The target was a GAF domain-containing protein from an unclassified Pseudomonas, possibly just one domain of it. Its site was a largely helical surface mixing aromatic side chains with arginines. All structures and binding effects here were computed predictions, not laboratory measurements.

Target sequence: MSTAVGAIVGSSLVSLYDGIGRQDREDILDCLSHAHAFASRYHDQRDDYSNWIFRYRTRLENRGCLLVSPIRHTPQVIFHPSELDAVTFNIIDSAGSRALASLAGAAWRSLKVNRHADRFFSNGSRDGELGRLQMVPCLSDSKGEVLILICAIRLTASVDTRDFDFWTDTRRDMLLRISGGVYHFDRAVYAGYREQIRMQLNANSDHAIKAFPI

Starting minibinder: QSASSRYEALENAAEALFDLIDYLKKNSGSSEYDEIIYALDRILDAVLDEIEQLEFDDGRRRRRFQ

Here is the predicted structure of the unmutated complex.
């Protein structure tokens, strides 16, 4: 039968679950890759993340990802990187569903096992930037309608973090900012852009999508 | 308007919208201008979309002549 698939698309950890057809899976991954490239054309993701994520989400909306429910989150202090699991689970469960939250959690845990995690979180920098990631669980309902949740995570610290190692769960005062929402993927709208997006991605093709088992 | 003049006008419009949105974000007390910023951003994305379409159409023309 179909199996859940994780994928890394730029700075996004995507999880695609049962019931999503092959065309929809390819379209979602291409759409996310397109939005990442588009936002990056106009904003430096590292130096201007708030505008980057805003552009990214708006482009997704203009390519058929219709916002259903926004994530509302007040910036929050955490003390251990391991707190991210529970915090993100609760936010995704509240904004979307437990199924979406569980799927995102499974992809997150698989990321640790499959040695892809270092690309999202690094040793710190002079600017206090610790990492950024979009967790993107996707489900299909019994009617074939596709939901995509974008949980955009930015983690910073107030001090020089050059000795920080995210994966050793070092205690540090960190500011967590989360944004995003639940989107309905309108495949008919996206279909009008599919060829153009594929041509644009092929013209600038790097190995930006990395699939792995959940 | 010619395609080149239209392209230039759209790029100038995009730059102005980027600047206006940035100004409002920096001068917002909390969420005071959020609805205006959202509306302007949707307009900006439409302008950028048109620029992208012009670039795509130009790419197809070059490919045809190969």
């Amino acid at each position: 039968m179909s199996t859940a698939v994780g994928a890394i698309v730029g700075s996004s950890l995507v999880s695609l679950y049962d019931g999503i057809g092959r065309q929809d899976r390819e379209d979602i991954l291409d759409c996310l890759s397109h939005a990442h490239a588009f936002a990056s054309r106009y904003h430096d993701q590292r130096d201007d993340y708030s505008n980057w994520i805003f552009r990214y989400r708006t482009r997704l909306e203009n390519r058929g990802c219709l916002l259903v429910s926004p994530i509302r989150h007040t910036p929050q202090v955490i003390f251990h990187p391991s707190e991210l699991d529970a915090v993100t689970f609760n936010i995704i469960d509240s904004a979307g569903s437990r199924a979406l939250a569980s799927l995102a959690g499974a992809a997150w845990r698989s990321l640790k096992v499959n040695r892809h995690a270092d690309r999202f979180f690094s040793n710190g920098s002079r600017d206090g930037e610790l990492g950024r990631l979009q967790m993107v669980p996707c489900l299909s309902d019994s009617k074939g309608e596709v939901l995509i949740l974008i949980c955009a995570i930015r983690l910073t610290a107030s001090v020089d973090t050059r000795d920080f190692d995210f994966w050793t769960d070092t205690r540090r005062d960190m500011l967590l900012r989360i944004s995003g929402g639940v989107y309905h993927f309108d495949r008919a709208v996206y279909a009008g852009y599919r060829e153009q997006i594929r041509m644009q991605l092929n013209a600038n093709s790097d190995h930006a999508i990395k699939a792995f088992p959940i | 308007q010619s395609a080149s003049s239209r392209y230039e006008a759209l790029e100038n419009a995009a730059e102005a919208l980027f600047d206006l949105i940035d100004y409002l974000k920096k001068n917002s007390g909390s969420s005071e201008y959020d609805e205006i910023i959202y509306a302007l951003d949707r307009i900006l994305d439409a302008v950028l979309d048109e620029i992208e379409q012009l670039e795509f159409d130009d790419g197809r023309r070059r490919r045809r002549f190969q």

The site included the target's aromatic Phe38, Tyr42 and Phe54, its basic Arg41, Arg55, Arg59 and Arg63, and a stretch from Glu195 to Gln200. The 66-residue binder met it mainly through helix 2, with some contacts from helix 1. Every replacement was made in the binder, on the best design so far, called the baseline.

The first mutant combined Asn12 to Lys, Asn27 to Gln, Asp45 to Glu and Glu52 to Leu. It was a predicted winner for binding and became the baseline. On helix 2, the longer Glu45 kept aspartate's links to target Arg59 and Asn62 while also reaching Arg55 and Phe38. Leu52 traded a salt bridge with target Arg59 for contact with Phe38 and Gln200. Positions 12 and 27 made no lasting contact, so the helix 2 pair seemed the likelier cause.

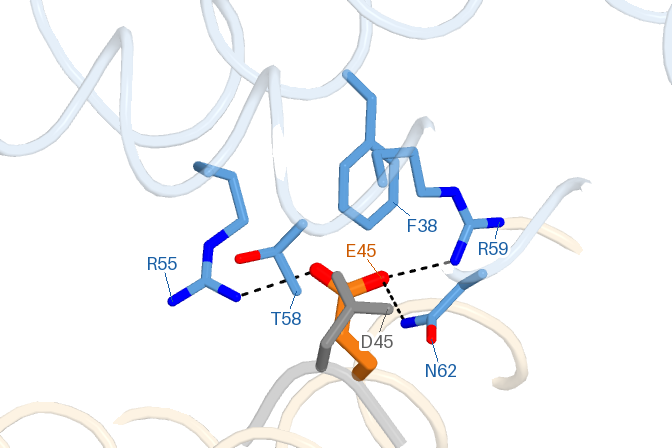
Asp45 to Glu beside target Phe38, Arg55, Arg59 and Asn62, with the old side chain gray, the new one orange and target residues blue. In every panel, a dashed line is a polar contact in that particular model; some don't hold up in repeat predictions, and the text doesn't count them.

Tyr7 to Leu, Glu45 to Met and Asp49 to Thr sharply weakened predicted affinity and were dropped. No reliable binding arrangement emerged, so only the old contacts offered clues. Binder Tyr7 had merely grazed the target, but the two acids had formed salt bridges across target Arg55, Arg59 and Arg63, which neutral side chains could not replace.

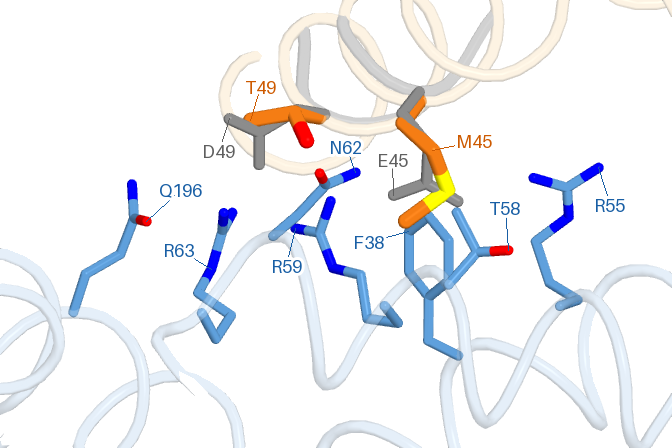
Glu45 to Met and Asp49 to Thr, overlaid on the baseline pose near target Arg55, Arg59 and Arg63.

Following Glu45 to Ile, Leu48 to Ile and Leu52 to Ala, the target was expected to be bound far worse than by the baseline, and the mutant could not be placed with confidence. All three original residues had touched target Phe38. Losing the charge at 45 while reshaping one leucine and shortening the other may have undone both polar and nonpolar contacts.

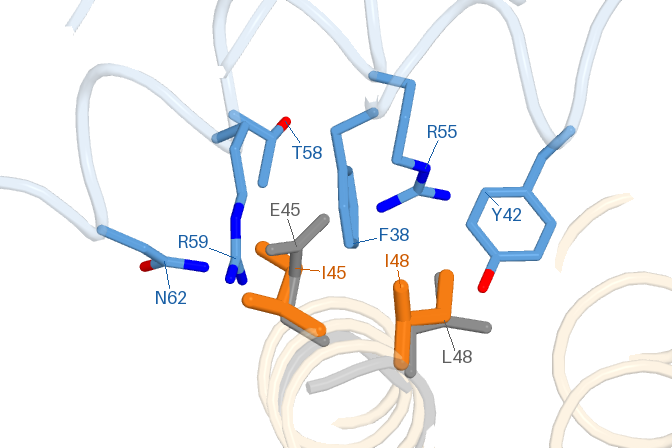
Glu45 to Ile and Leu48 to Ile, overlaid on the baseline pose near target Phe38, Tyr42 and Arg55.

The computed outcome for Lys25 to Glu, Ile51 to Asn and Phe56 to Tyr was a large loss against the baseline, with no dependable pose. Binder Lys25 had only brushed target Asn51 and Phe54, and binder Ile51 had skimmed target Arg41. Phe56 had rested against target Met199 and Gln200. These contacts did not explain so steep a fall.

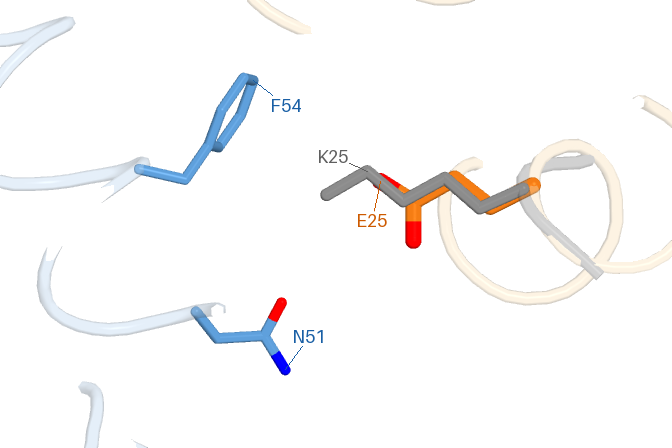
Lys25 to Glu, overlaid on the baseline pose near target Asn51 and Phe54.

Lys25 to Ile, Tyr38 to His and Leu48 to Asn made a heavy loser for predicted binding, and its position on the target was uncertain. The first two residues had been marginal to the interface. Binder Leu48 had lain against target Phe38 and Tyr42, whose rings were perhaps poor partners for a polar amide.

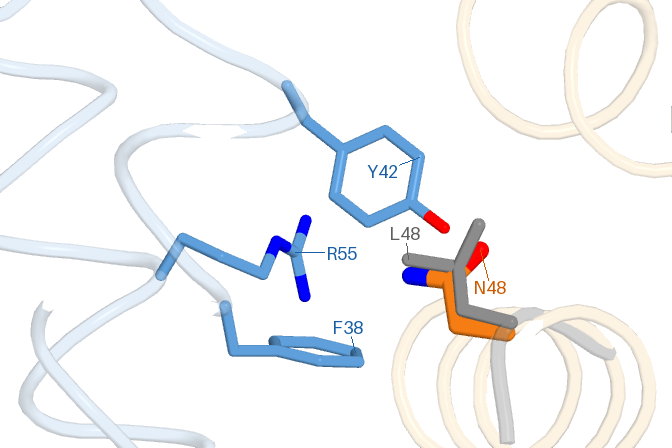
Leu48 to Asn, overlaid on the baseline pose near target Phe38 and Tyr42.

Asp41 to Ser, Glu45 to Gln and Phe56 to Asn greatly reduced modelled affinity and left no trustworthy complex. Both acids that had paired with target Arg55 were gone, as was the ring beside target Met199. Glutamine has roughly the shape of glutamate, but cannot form its salt bridges.

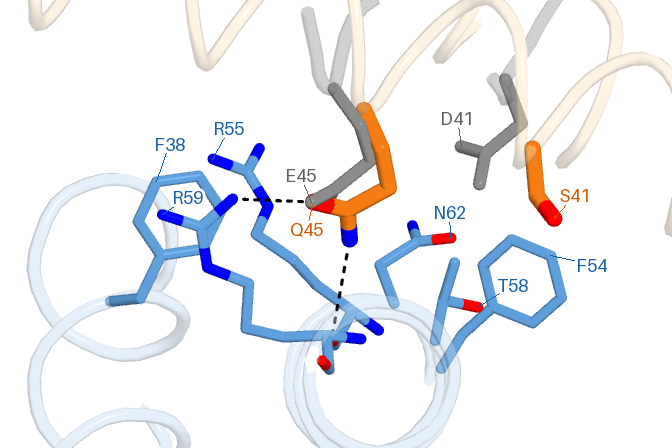
Glu45 to Gln and Asp41 to Ser near target Phe54, Arg55, Arg59 and Asn62.

After Asp41 to Gln and Leu52 to Ile, predicted binding was much poorer than the baseline's, and the docking was unresolved. Binder Asp41 had touched target Phe54 and paired with Arg55, while Leu52 had met target Phe38 and Gln200. The lost charge could have been responsible, as could isoleucine's branching close to the backbone, which suits a helix less well.

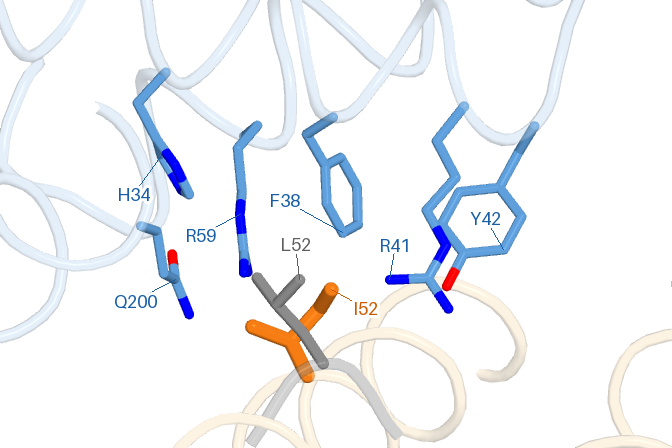
Leu52 to Ile near target Phe38 and Gln200.

For Leu48 to Phe with Phe56 to Leu, the predicted outcome was a major loss, without a credible pose. Both positions stayed hydrophobic, suggesting that shape mattered too. A ring at 48 may have crowded target Phe38 and Tyr42, and leucine at 56 may have covered target Met199 less fully.

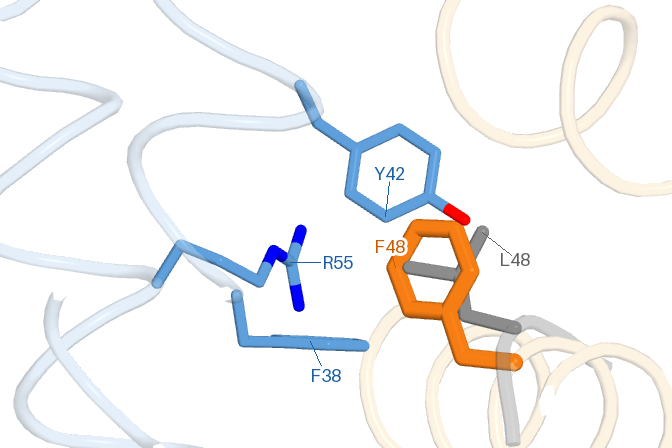
Leu48 to Phe near target Phe38 and Tyr42.

Ser31 to Gly, Asp41 to Ile and Leu48 to Val produced a decided loser for computed binding, with no convincing placement. Binder Ser31 sat in a loop without steady target contact. The other replacements removed a salt bridge to target Arg55 and put two β-branched residues into helix 2, either of which might have hurt.

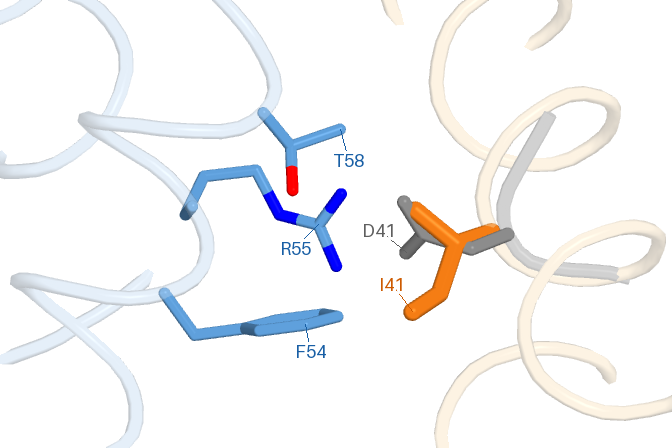
Asp41 to Ile, overlaid on the baseline pose near target Phe54 and Arg55.

Phe18 to Ile, Asp41 to Pro and Leu48 to Asp severely weakened predicted affinity, and the binding geometry was unclear. Binder Phe18, on helix 1, had leaned against target Tyr42 and His43. Besides removing that ring, the mutant put a helix-breaking proline at 41 and a charge beside the target's aromatics, giving several possible causes.

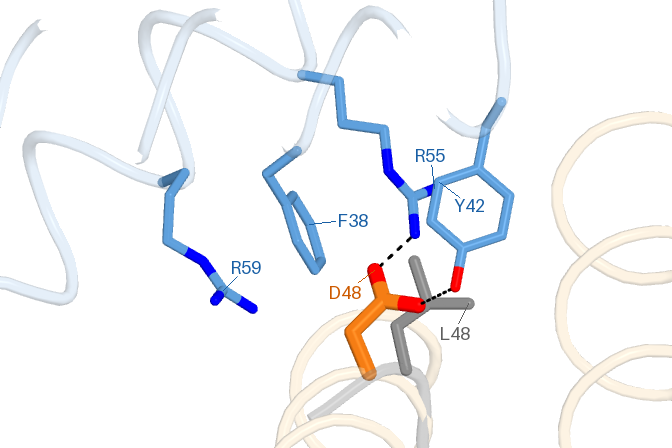
Leu48 to Asp near target Phe38, Tyr42 and Arg55.

Following Ile21 to Leu and Phe56 to Tyr, the target was predicted to be bound better, and this mutant became the baseline. Leu21 came into faint contact with target Arg55. Tyr56 stayed against target Met199 and shifted from Gln200 to Gln196, a partly polar setting that plausibly suited a ring bearing a hydroxyl. Binder Asp49 also gained a hydrogen bond to target Asn62. Neither replacement was tested alone, but Tyr56 was evidently tolerable despite the earlier loss in other company.

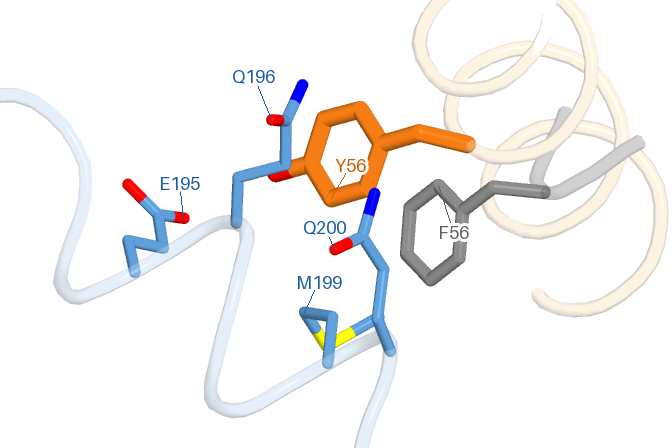
Phe56 to Tyr near target Glu195, Gln196, Met199 and Gln200.

The modelled outcome for Tyr7 to Gln, Glu11 to Asp and Phe18 to Tyr was a large loss against this baseline. Positions 7 and 11 lost their light touch on target Arg41. Tyr18 hydrogen-bonded to target His43 but left Tyr42, and binder Tyr56 slipped from target Gln196. New hydrogen bonds formed elsewhere, including one from the binder's Leu48 backbone to target Tyr42, so the contacts gave no clear account of the drop.

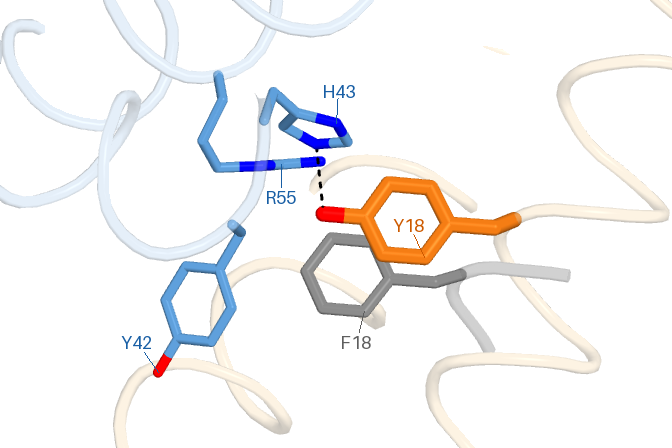
Phe18 to Tyr near target Tyr42, His43 and Arg55.

Lys25 to Val, Asp41 to Tyr, Glu45 to Ala and Leu52 to Ile gave a predicted loser by a wide margin, with no well-defined complex. In the baseline, binder Lys25 hydrogen-bonded to target Asn51, and the two acids engaged target Arg55 and Arg59. Stripping these polar partners away probably contributed.

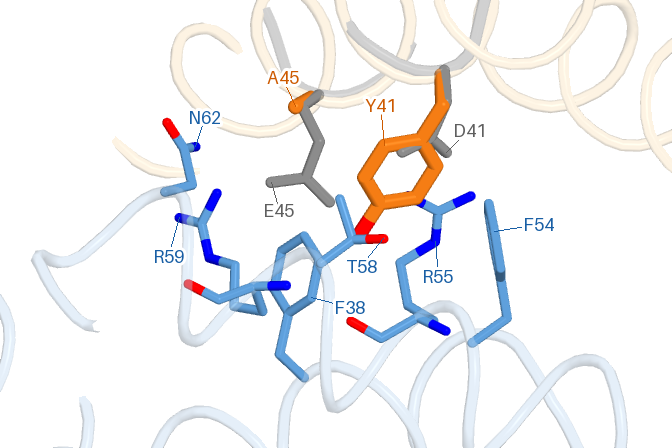
Asp41 to Tyr and Glu45 to Ala, overlaid on the baseline pose near target Phe54, Arg55 and Arg59.

Glu15 to Lys, Leu20 to Glu and Leu48 to Gly improved predicted affinity, and all three entered the baseline. Position 20 made no stable target contact. Lys15, unlike the glutamate, lay against target Tyr42 and hydrogen-bonded to its backbone. Gly48 gave up leucine's contacts with target Phe38 and Tyr42 but made a backbone hydrogen bond to Tyr42. Binder Glu11 also engaged that tyrosine, while Phe18 moved from it to target Asn51. Removing the side chain at 48 may have let Tyr42 settle between the helices, although Lys15 could equally have driven the gain.

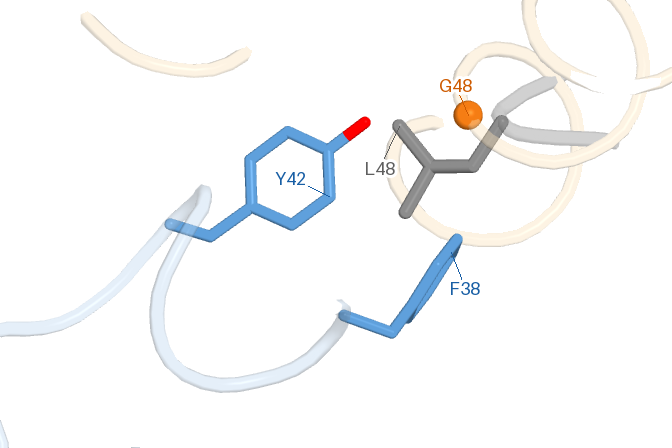
Leu48 to Gly near target Phe38 and Tyr42.

With Phe18 to Leu, Asp34 to Gln and Asp41 to Asn, expected binding was worse than the baseline's. Position 34 stayed out of contact. Leu18 touched target Tyr42 instead of His43 and Asn51, and binder Glu11 and Lys15 lost their hydrogen bonds to that tyrosine. Asn41 still met target Phe54, but offered Arg55 a hydrogen bond in place of a salt bridge.

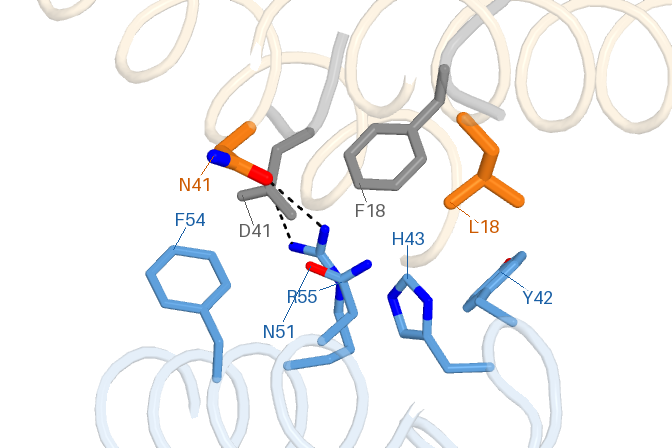
Asp41 to Asn and Phe18 to Leu near target Tyr42, His43, Asn51, Phe54 and Arg55.

The predicted result of Glu11 to Phe, Glu45 to His, Gln53 to Ile and Arg60 to His was a steep loss, with no secure pose. Binder Glu11 had linked target Arg41 and Tyr42, Glu45 had bridged target Arg55 and Arg59, and Gln53 had hydrogen-bonded to target Gln196. Binder Arg60 was peripheral. The missing polar network was the likeliest explanation.

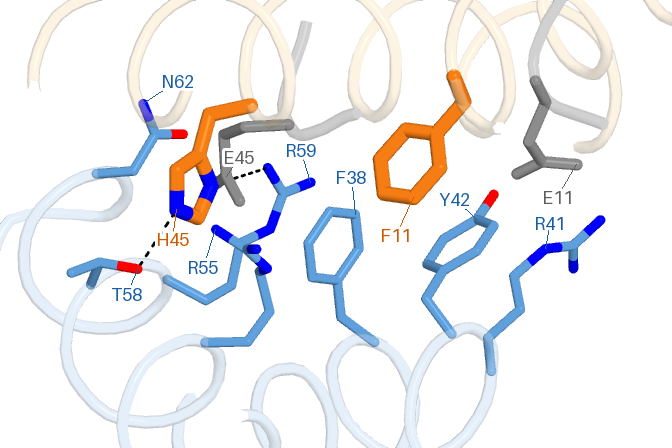
Glu45 to His and Glu11 to Phe near target Arg41, Tyr42, Arg55 and Arg59.

Phe18 to Leu, Asp41 to Asn and Arg60 to Lys amounted to a loser for predicted binding and were not kept. Leu18 only grazed target His43 and Arg55, Asn41 again lacked the salt bridge to target Arg55, and position 60 remained marginal. Both mutants sharing Leu18 and Asn41 fell behind, which implicated that pair without separating its members.

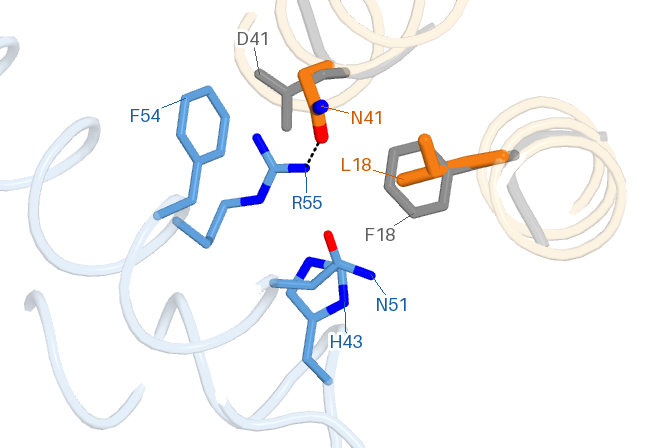
Asp41 to Asn and Phe18 to Leu near target His43, Asn51, Phe54 and Arg55.

The best design was the mutant that introduced Lys15, Glu20 and Gly48. It also carried Lys12, Leu21, Gln27, Glu45, Leu52 and Tyr56, had a confidently modelled interface, and was predicted to bind far better than the start.

Final sequence: QSASSRYEALEKAAKALFDELDYLKKQSGSSEYDEIIYALDRILEAVGDEILQLEYDDGRRRRRFQ

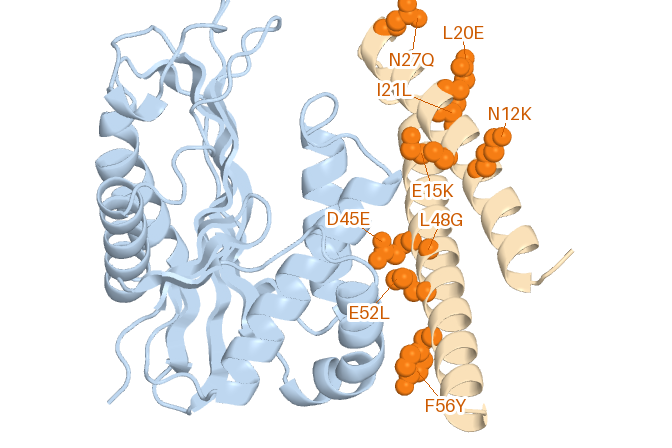
The final complex, with the target pale blue, the binder pale orange and side chains differing from the start as orange spheres.

The predictions favored acids along binder helix 2 facing the target's arginines: Asp41 for Arg55, Glu45 for Arg55 and Arg59, and Asp49 for Arg59 and Arg63. Beyond these, they favored binder Leu52 against target Phe38, Gln53 bonding to target Gln196, and Tyr56 covering target Met199 with a hydrogen bond to Glu195. Target Tyr42 was best accommodated by binder Glu11, Lys15, Leu44 and Gly48 together, with Phe18 beside target His43 and Asn51. At the edges, binder Lys26 and Arg63 paired with target Asp48 and Glu195, respectively.

The predictions argued against neutralizing the helix 2 acids, replacing Phe18, removing the ring at 56, or putting Phe, Ile, Val, Asn or Asp at 48, where leucine was workable and glycine featured in the best design. Because every mutant combined replacements, these preferences were inferences from combinations.